User: The target is the DRBM domain of rice endoribonuclease Dicer homolog 3b: LALPPYRELLELCSHIGCFLNSKCTSKGEEVIIEMSLQLRDELLVAQGHDRNKKRAKAKAASRILADLKQ

The starting binder is a nanobody, numbered sequentially rather than by an antibody scheme: EVQLVESGGGVVQPGGSLRLSCAASGFTIEDSILYWYRQAAGIERELIAYILPLGNTYYVDSVKGRFTISRDNSENTMYLQMNSLRAEDTGLYYCARRYFDSGGLRISRGSEKHWGQGTLVTVSS

A model of the two together, with the target as the first chain:
């Protein structure tokens, strides 16, 4: 089975020794997850929006993973 | 025109405190990724802290617990409160800014930061 994006990102960060920073905030009925990942030369930042926290995390993580796979 | 002007640097004894300011003009700091970097003599400029649009913060281990990044959106100014200063904190402190894309997408790899001129912090007896 494919790993959920958040777990995949956490495992990658652990393997390469990078810190994944994350903050959860609410606006009305929405949850916003803001993630950042500091690489040696740049900071990757993404947000995910959803009423469900787990889905918001998956969205933010997927955006960072997509950038990393390019 | 985007500008960042650091202030508040000076000479302080070990164990002392300083508060640095980074006054911004030409953009609204609320929408930006804001950074503090420092550079000691003979060393590459190093990231020490950042604050994201939603207020999420990060500190490198060497300053965690001693330094606090904050911002005042109404004054369009970012701050770095530095406590329990040590000799190894001596250096030129820079603030920097990167615009955060609408829609919460990623920051471009190697994208441009706007930098201030730096303010000197000297920690010595």
């Amino acid at each position: 089975l494919a790993l959920p994006p958040y777990r995949e990102l956490l495992e990658l960060c652990s393997h390469i020794g990078c810190f994944l920073n994350s903050k959860c905030t609410s606006k009305g009925e929405e949850v916003i997850i803001e993630m950042s990942l500091q690489l040696r030369d740049e900071l990757l930042v993404a947000q995910g929006h959803d009423r469900n926290k787990k889905r918001a995390k998956a969205k933010a993580a997927s955006r960072i993973l997509a950038d990393l796979k390019q | 025109e985007v500008q960042l002007v650091e202030s508040g640097g000076g000479v302080v004894q070990p164990g002392g405190s300083l508060r640095l300011s980074c006054a911004a003009s030409g953009f609204t700091i609320e929408d930006s990724i804001l950074y503090w970097y420092r550079q000691a003599a003979g060393i590459e400029r190093e990231l020490i802290a950042y604050i994201l649009p939603l207020g999420n913060t990060y500190y490198v281990d060497s300053v965690k617990g001693r330094f606090t990044i904050s911002r005042d959106n109404s004054e369009n100014t970012m701050y770095l409160q530095m406590n329990s200063l040590r000799a190894e904190d001596t250096g030129l402190y820079y603030c920097a800014r990167r615009y955060f894309d609408s829609g919460g997408l990623r920051i471009s790899r190697g994208s441009e930061k706007h930098w201030g001129q730096g303010t000197l912090v000297t920690v010595s007896s």

Model: Every structure and effect on binding here is a computed prediction, not a measurement.

User: Assess whether the binder's Leu52Arg variant, in CDR2, is likely to gain or lose affinity.

Model: The starting design cannot be placed reliably on the target, so Leu52's contacts are unknown. The variant is predicted to lose affinity. Its placement is also uncertain, leaving the loss unexplained, and the start remains the working design.

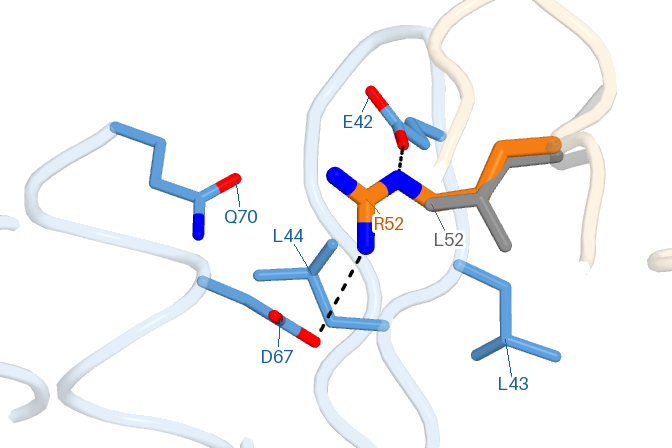
Leu52Arg, with the old binder overlaid on the new pose, the old side chain gray, the new one orange, and target Glu42, Leu43, Leu44, Asp67 and Gln70 blue. Only one of the repeated predictions is pictured each time, with dashes for its possible hydrogen bonds; the text goes by what most predictions agree on, which may be fewer bonds.

User: So if I introduce Leu54Lys in the same loop, does binding go down?

Model: Leu54 has no dependable contacts to compare. Yes, predicted binding drops. The lysine variant finds no convincing pose either, so leucine stays.

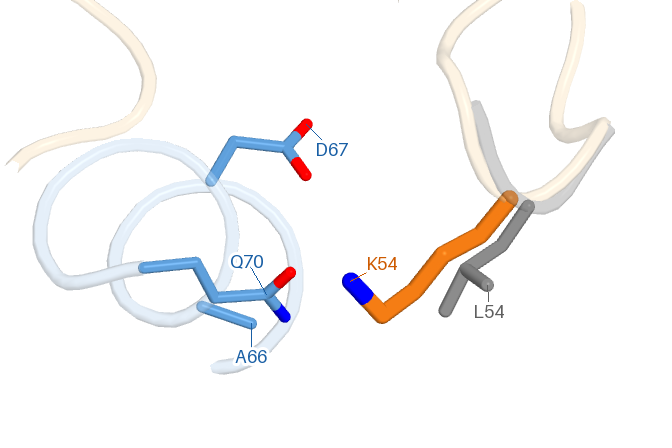
Leu54Lys, overlaid on the new pose, with target Ala66, Asp67 and Gln70.

User: Is Pro53Tyr likely to strengthen binding?

Model: Pro53 lies between those leucines, its partners equally uncertain. No, tyrosine is expected to weaken binding and is set aside. There is no trustworthy pose to show why.

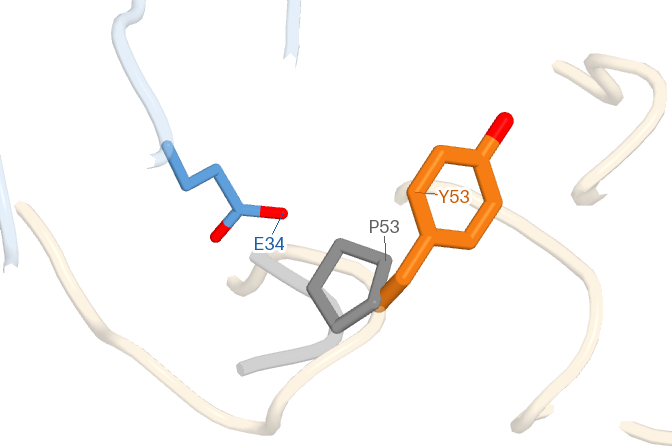
Pro53Tyr with target Glu34.

User: Should Gly104Phe, in CDR3, go into affinity maturation?

Model: Gly104 has no side chain and no assignable contacts. Yes, the substitution boosts predicted binding greatly and enters the working design. The complex now has a credible pose, with Phe104 against target Leu44 on a strand and Arg63, Ile64 and Asp67 on a helix. The ring probably anchors the loop by covering nonpolar surface between strand and helix.

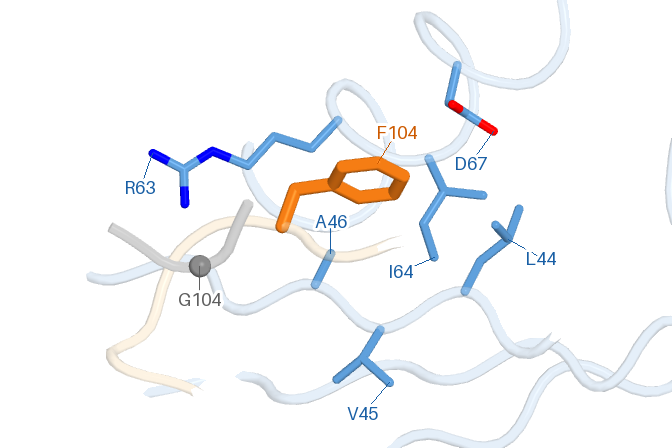
Gly104Phe, overlaid on the new pose, with target Leu44, Arg63, Ile64 and Asp67.

User: Does Ile107Val leave binding unchanged?

Model: Ile107, in CDR3, rests against target Leu43, and their backbones share a hydrogen bond. Yes, predicted binding is about the same. Valine, one carbon smaller, loses the packing but keeps the bond, suggesting that this packing matters little. The working design is unchanged.

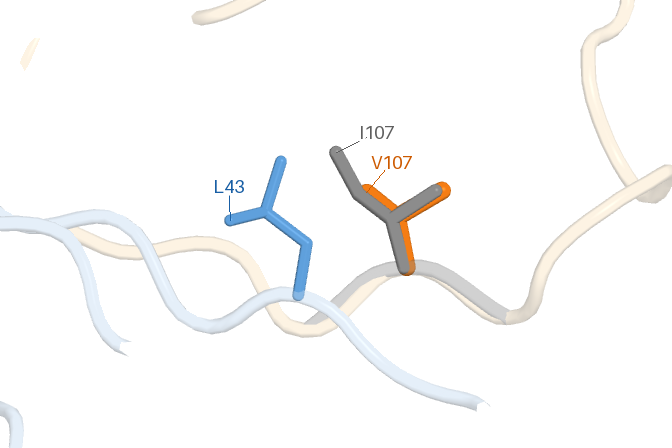
Ile107Val with target Leu43.

User: Assess whether Ile107Trp with Arg109Met is likely to gain or lose affinity.

Model: Ile107 holds target Leu43, while Arg109, further along CDR3, meets target Asp41 through packing and a backbone hydrogen bond. The pair is predicted to lose affinity and is dropped. Trp107 keeps both contacts with target Leu43, and Phe104 gains target Ala46, but Met109 only grazes Asp41. Losing a positive charge beside that aspartate may be the cost, though this round cannot separate the substitutions.

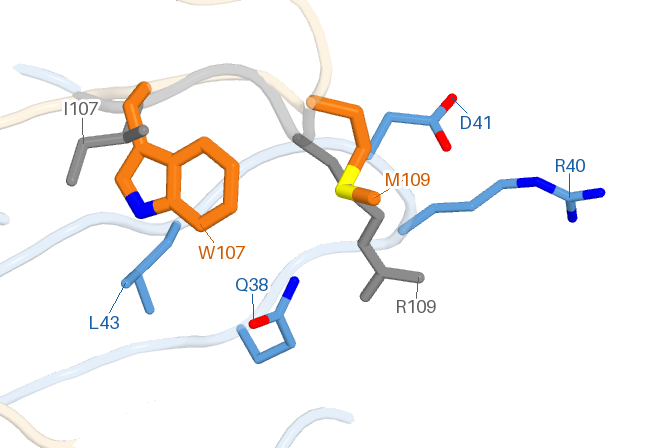
Ile107Trp and Arg109Met with target Gln38, Arg40, Asp41 and Leu43.

User: So if I introduce Leu54Arg, does binding go down?

Model: In the working design, Leu54 lies on target strand residues Thr25, Ile32 and Glu34, and its backbone hydrogen-bonds to Glu34. Yes, predicted binding drops sharply, and no reliable pose remains. Since lysine also fared poorly, this patch probably prefers a nonpolar side chain to a long, charged one, despite the nearby glutamate.

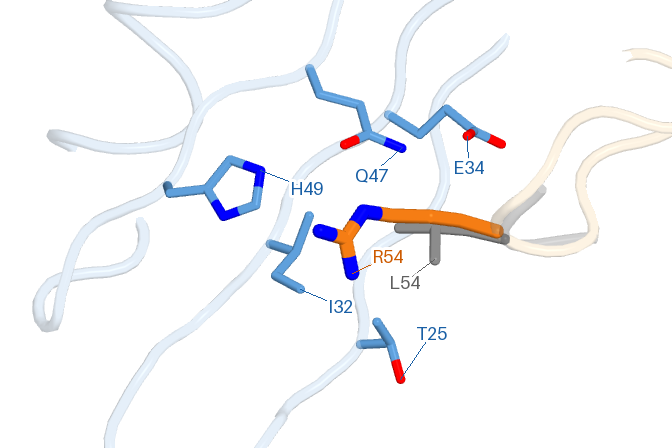
Leu54Arg, overlaid on the earlier pose, with target Thr25, Ile32 and Glu34.

User: Is Gly103Glu likely to strengthen binding?

Model: Gly103, in CDR3, pairs its backbone with that of target Gln47. No, the prediction is neutral, so glycine stays. Glu103 makes no lasting contact, and the pose shifts. Binder Ile33 and Tyr35 pick up target Val45 and Leu43, respectively, and Tyr50 moves its hydrogen bond from target Gln38 to Ser36. Binder Asn56 loses its bond to target Glu34, and Tyr58 leaves Gln38. Gains and losses may cancel.

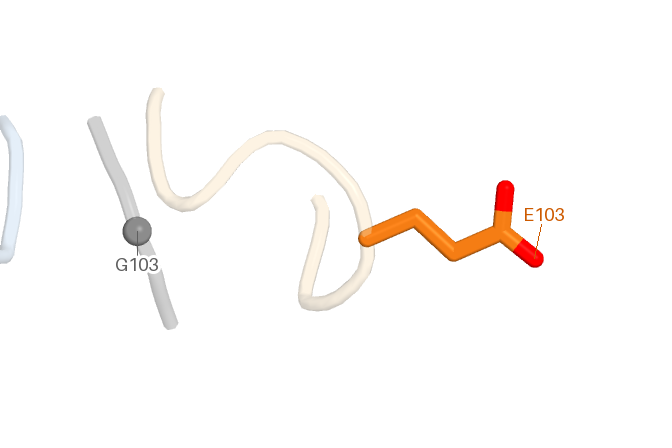
Gly103Glu, overlaid on the new pose, with no target residue close enough to draw.

User: Should Tyr50Arg go into affinity maturation?

Model: Tyr50, in CDR2, hydrogen-bonds to target Gln38 and leans on Leu43. It is optional; predicted binding seems unaffected, and tyrosine stays. Arg50 retains the Leu43 contact, perhaps through its hydrocarbon stem. The Gln38 bond disappears, along with some contacts of binder Asn56, Tyr58 and Arg109, so these appear dispensable here.

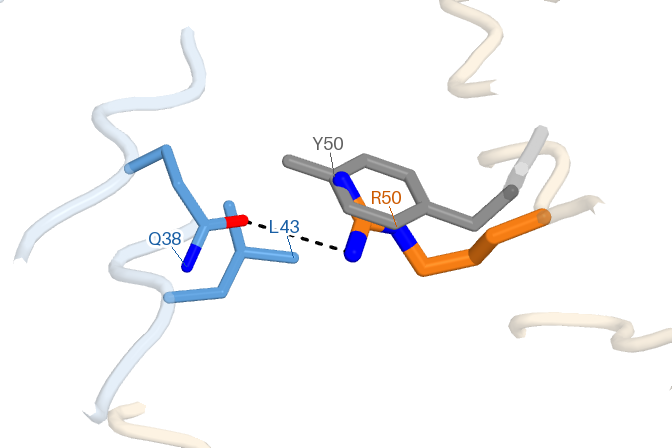
Tyr50Arg with target Gln38 and Leu43.

User: Does Pro53Leu with Ile107Val leave binding unchanged?

Model: Pro53 only brushes target Glu34 and Gln47, while Ile107 has its packing and backbone bond with target Leu43. No, predicted binding goes up, and both substitutions join the working design. Leu53's backbone hydrogen-bonds to target Glu34, and Val107 keeps just the backbone bond. Valine alone was neutral, which points to Leu53, plausibly because it supplies the backbone NH that proline lacks. That cannot be the whole story, since tyrosine also has one and fared poorly in the starting design.

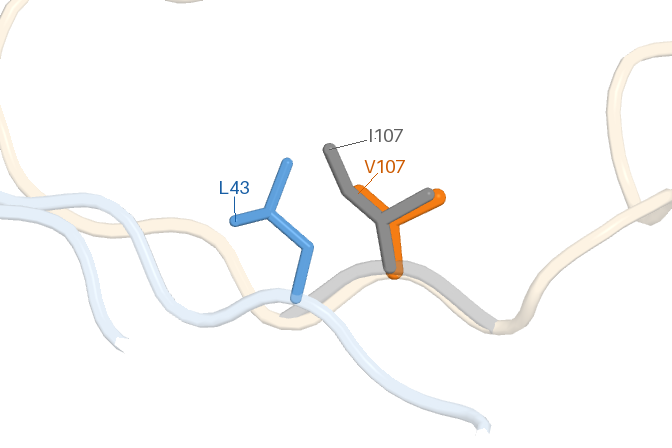
The Ile107Val substitution from this pair, with target Leu43.

User: Assess whether Leu105Tyr is likely to gain or lose affinity.

Model: Leu105, in CDR3, pairs backbone to backbone with target Val45. The variant is predicted to lose a great deal of affinity. Tyr105 pairs with target Gln47 instead and touches His49 and Arg63, while binder Arg109 loses its backbone bond and packing with target Asp41. The larger ring seems to pull CDR3 out of register with the target strand.

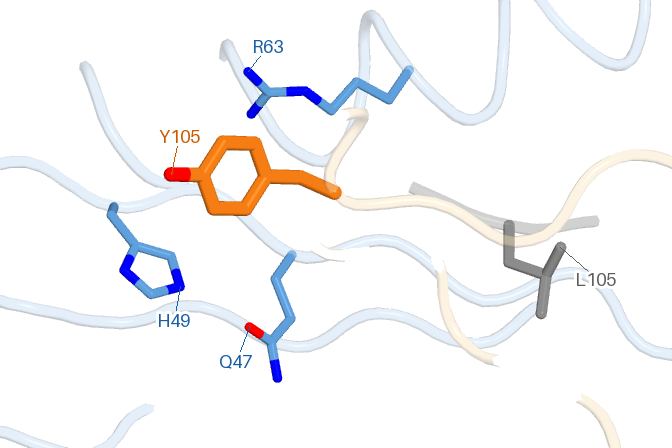
Leu105Tyr, overlaid on the new pose, with target Gln47, His49 and Arg63.

User: So if I introduce Tyr35Asn, does binding go down?

Model: Tyr35, in CDR1, scarcely reaches target Leu43. No, modelled binding holds steady. Asn35 has no persistent contact, and binder Tyr50 lets go of target Gln38, again at little apparent cost. Position 35 looks peripheral, and the working design keeps tyrosine.

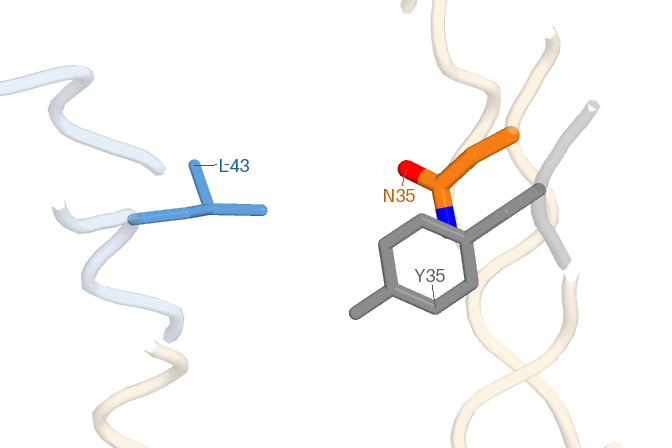
Tyr35Asn with target Leu43.

User: Is Phe100Val likely to strengthen binding?

Model: Phe100, in CDR3, lies across target Val45, Ala46 and Gln47. No, valine is predicted to weaken binding severely. It makes no stable contact, probably being too short to reach the strand. New packing by binder Ile33 and Tyr35 against target Leu43 does not compensate.

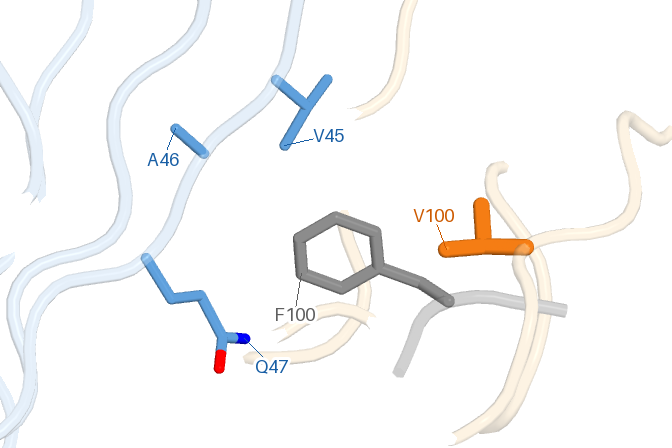
Phe100Val with target Val45, Ala46 and Gln47.

User: Should Leu52Asn go into affinity maturation?

Model: Leu52 now sits against target Glu34 and Val45. No, it badly undermines predicted binding, and the pose becomes uncertain. Asparagine is similar in size but polar, suggesting that this spot needs hydrophobic contact.

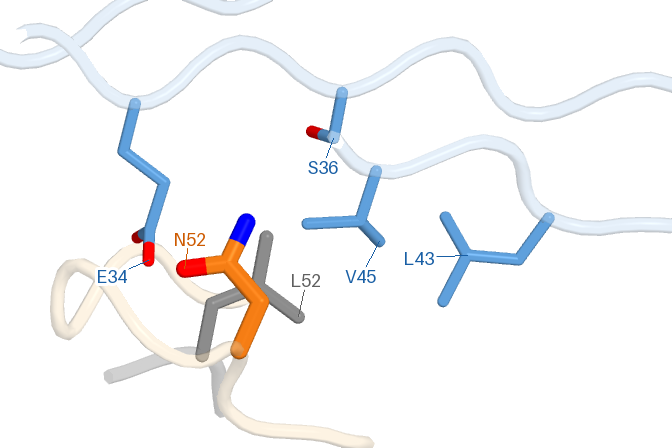
Leu52Asn, overlaid on the earlier pose, with target Glu34, Ser36, Leu43 and Val45.

User: Does Leu52Trp leave binding unchanged?

Model: This replaces the same contacts with target Glu34 and Val45. No, computed binding falls steeply, again without a dependable pose. Tryptophan is hydrophobic but presumably too bulky. With arginine and asparagine also disfavored, both size and nonpolar character seem to matter, and Leu52 stays.

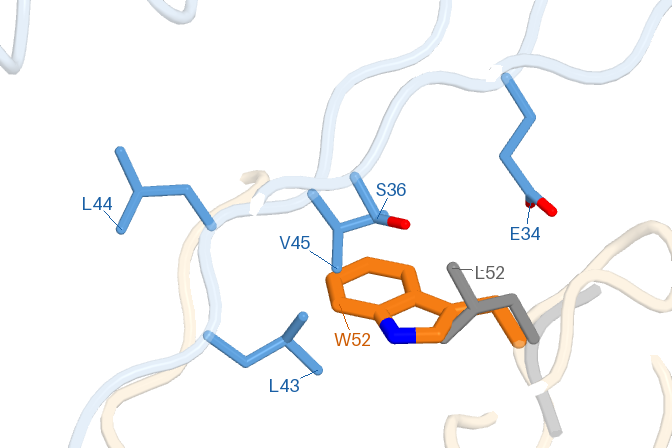
Leu52Trp, overlaid on the earlier pose, with target Glu34, Ser36, Leu43, Leu44 and Val45.

User: Assess whether Ser102Val with Gly103Thr is likely to gain or lose affinity.

Model: In CDR3, Ser102 skims target Gln47, His49 and Arg63, and Gly103 bonds to the Gln47 backbone. The pair is expected to lose affinity. Neither new residue keeps hold of the target, and binder Phe100 loses target Ala46. Two branched side chains may distort the loop, but neither can be singled out, and Gly103Glu lost the same bond without a predicted penalty.

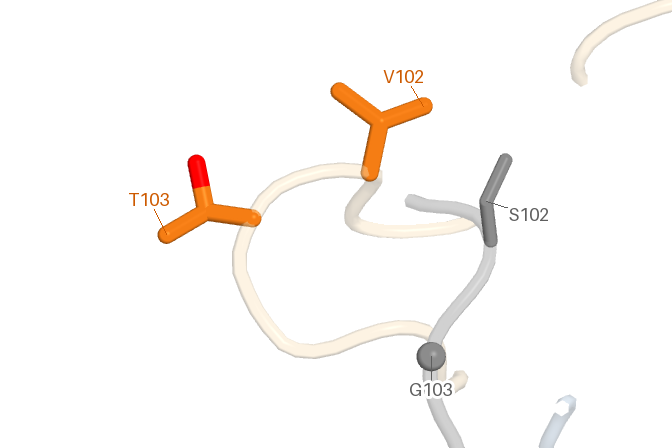
Ser102Val and Gly103Thr, overlaid on the new pose, with no target residue close enough to draw.

User: So if I introduce Tyr50Phe and Tyr58Arg, does binding go down?

Model: Both CDR2 tyrosines touch target Gln38; Tyr50 also hydrogen-bonds to it and contacts Leu43. Yes, predicted binding drops. Phe50 keeps only Leu43, and Arg58 turns to target Asn21. Binder Leu52 loses target Val45, and Asn56 loses target Lys23. This wider loosening may matter more than the hydrogen bond, which was dispensable earlier, though each substitution's share is unknown.

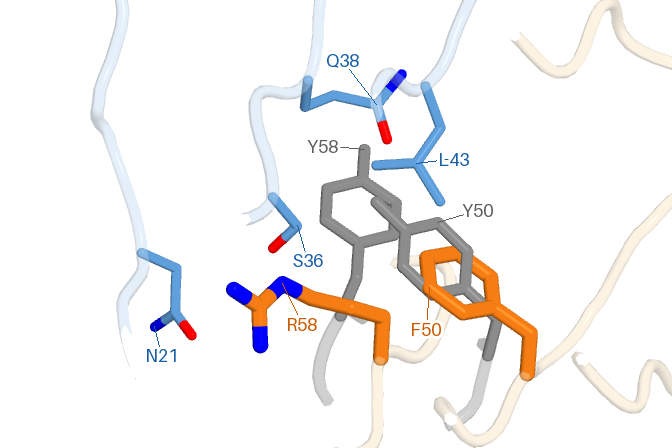
Tyr50Phe and Tyr58Arg with target Asn21, Ser36, Gln38 and Leu43.

User: Is Arg98Ile likely to strengthen binding?

Model: Arg98, near the base of CDR3, has no consistent target contact. Yes, the prediction is stronger binding, and Ile98 joins the working design. It has no consistent contact either, and binder Arg109 loses its backbone bond to target Asp41. The contacts do not explain the gain; an effect on loop shape is one possibility.

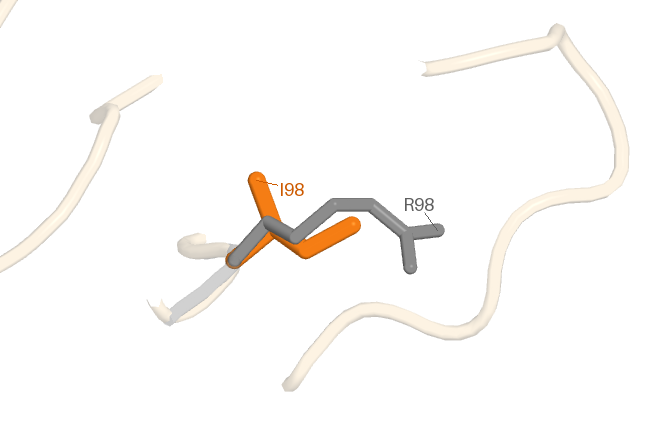
Arg98Ile, with no target residue close enough to draw.

User: Should Val107Arg go into affinity maturation?

Model: Val107 pairs with the backbone of target Leu43. No, arginine greatly undermines predicted binding. Arg107 packs against target Glu42 and Leu44 and forms salt bridges with Glu42 and Asp67, but the backbone pairing is gone, as is Leu53's bond to target Glu34. Binder Arg106 already engages both acids in the working design, so a second arginine probably adds little while disturbing the loop.

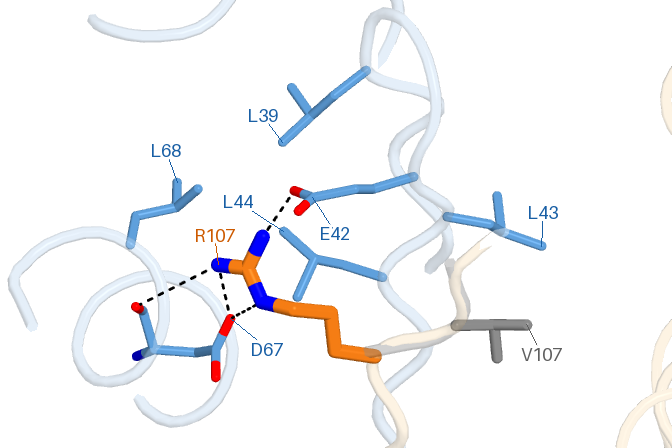
Val107Arg with target Glu42, Leu43, Leu44 and Asp67.

User: Which design ranks best overall?

Model: The working design carrying Pro53Leu, Arg98Ile, Gly104Phe and Ile107Val has a confidently modelled interface and is predicted to bind far better than the start. Its sequence is: EVQLVESGGGVVQPGGSLRLSCAASGFTIEDSILYWYRQAAGIERELIAYILLLGNTYYVDSVKGRFTISRDNSENTMYLQMNSLRAEDTGLYYCARIYFDSGFLRVSRGSEKHWGQGTLVTVSS

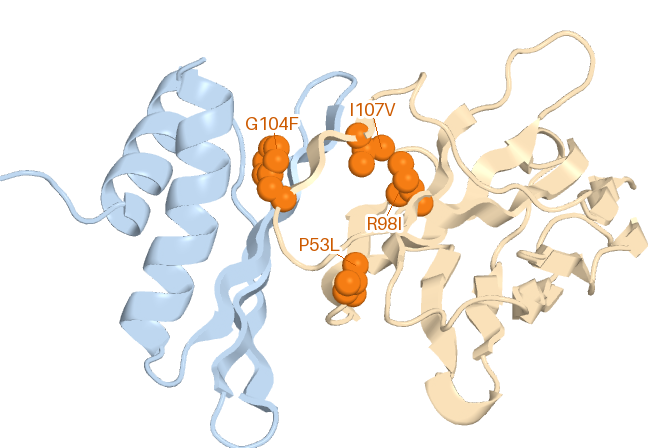
The whole final complex, with the target pale blue, the binder pale orange and side chains that differ from the start as orange spheres.

User: What does this target want from a binder?

Model: The predictions favor a CDR3 that runs along the target strand, with binder positions 103, 105 and 107 bonded to the backbones of target Gln47, Val45 and Leu43. Two aromatic rings appear to secure it: Phe100 on that strand, and Phe104 between target Leu44 and the helix. Positive charge sits at Arg106, facing target Glu42 and Asp67, and at Arg109, facing target Asp41.

In CDR2, they favor medium-sized nonpolar side chains, with Leu52 on target Glu34 and Val45, Leu54 on target Lys23, Thr25, Ile32 and Glu34, and Leu53 offering its backbone to Glu34. Isoleucine is preferred to arginine at binder position 98 for unclear reasons, while 35 and 50 tolerate some change and 107 accepts isoleucine or valine.

They disfavor positive charge at 52, 54 or 107, a polar or oversized residue at 52, a small one at 100 and a bulky ring at 105. Extra contacts, even salt bridges, are not expected to help when they pull CDR3 out of its backbone pairing.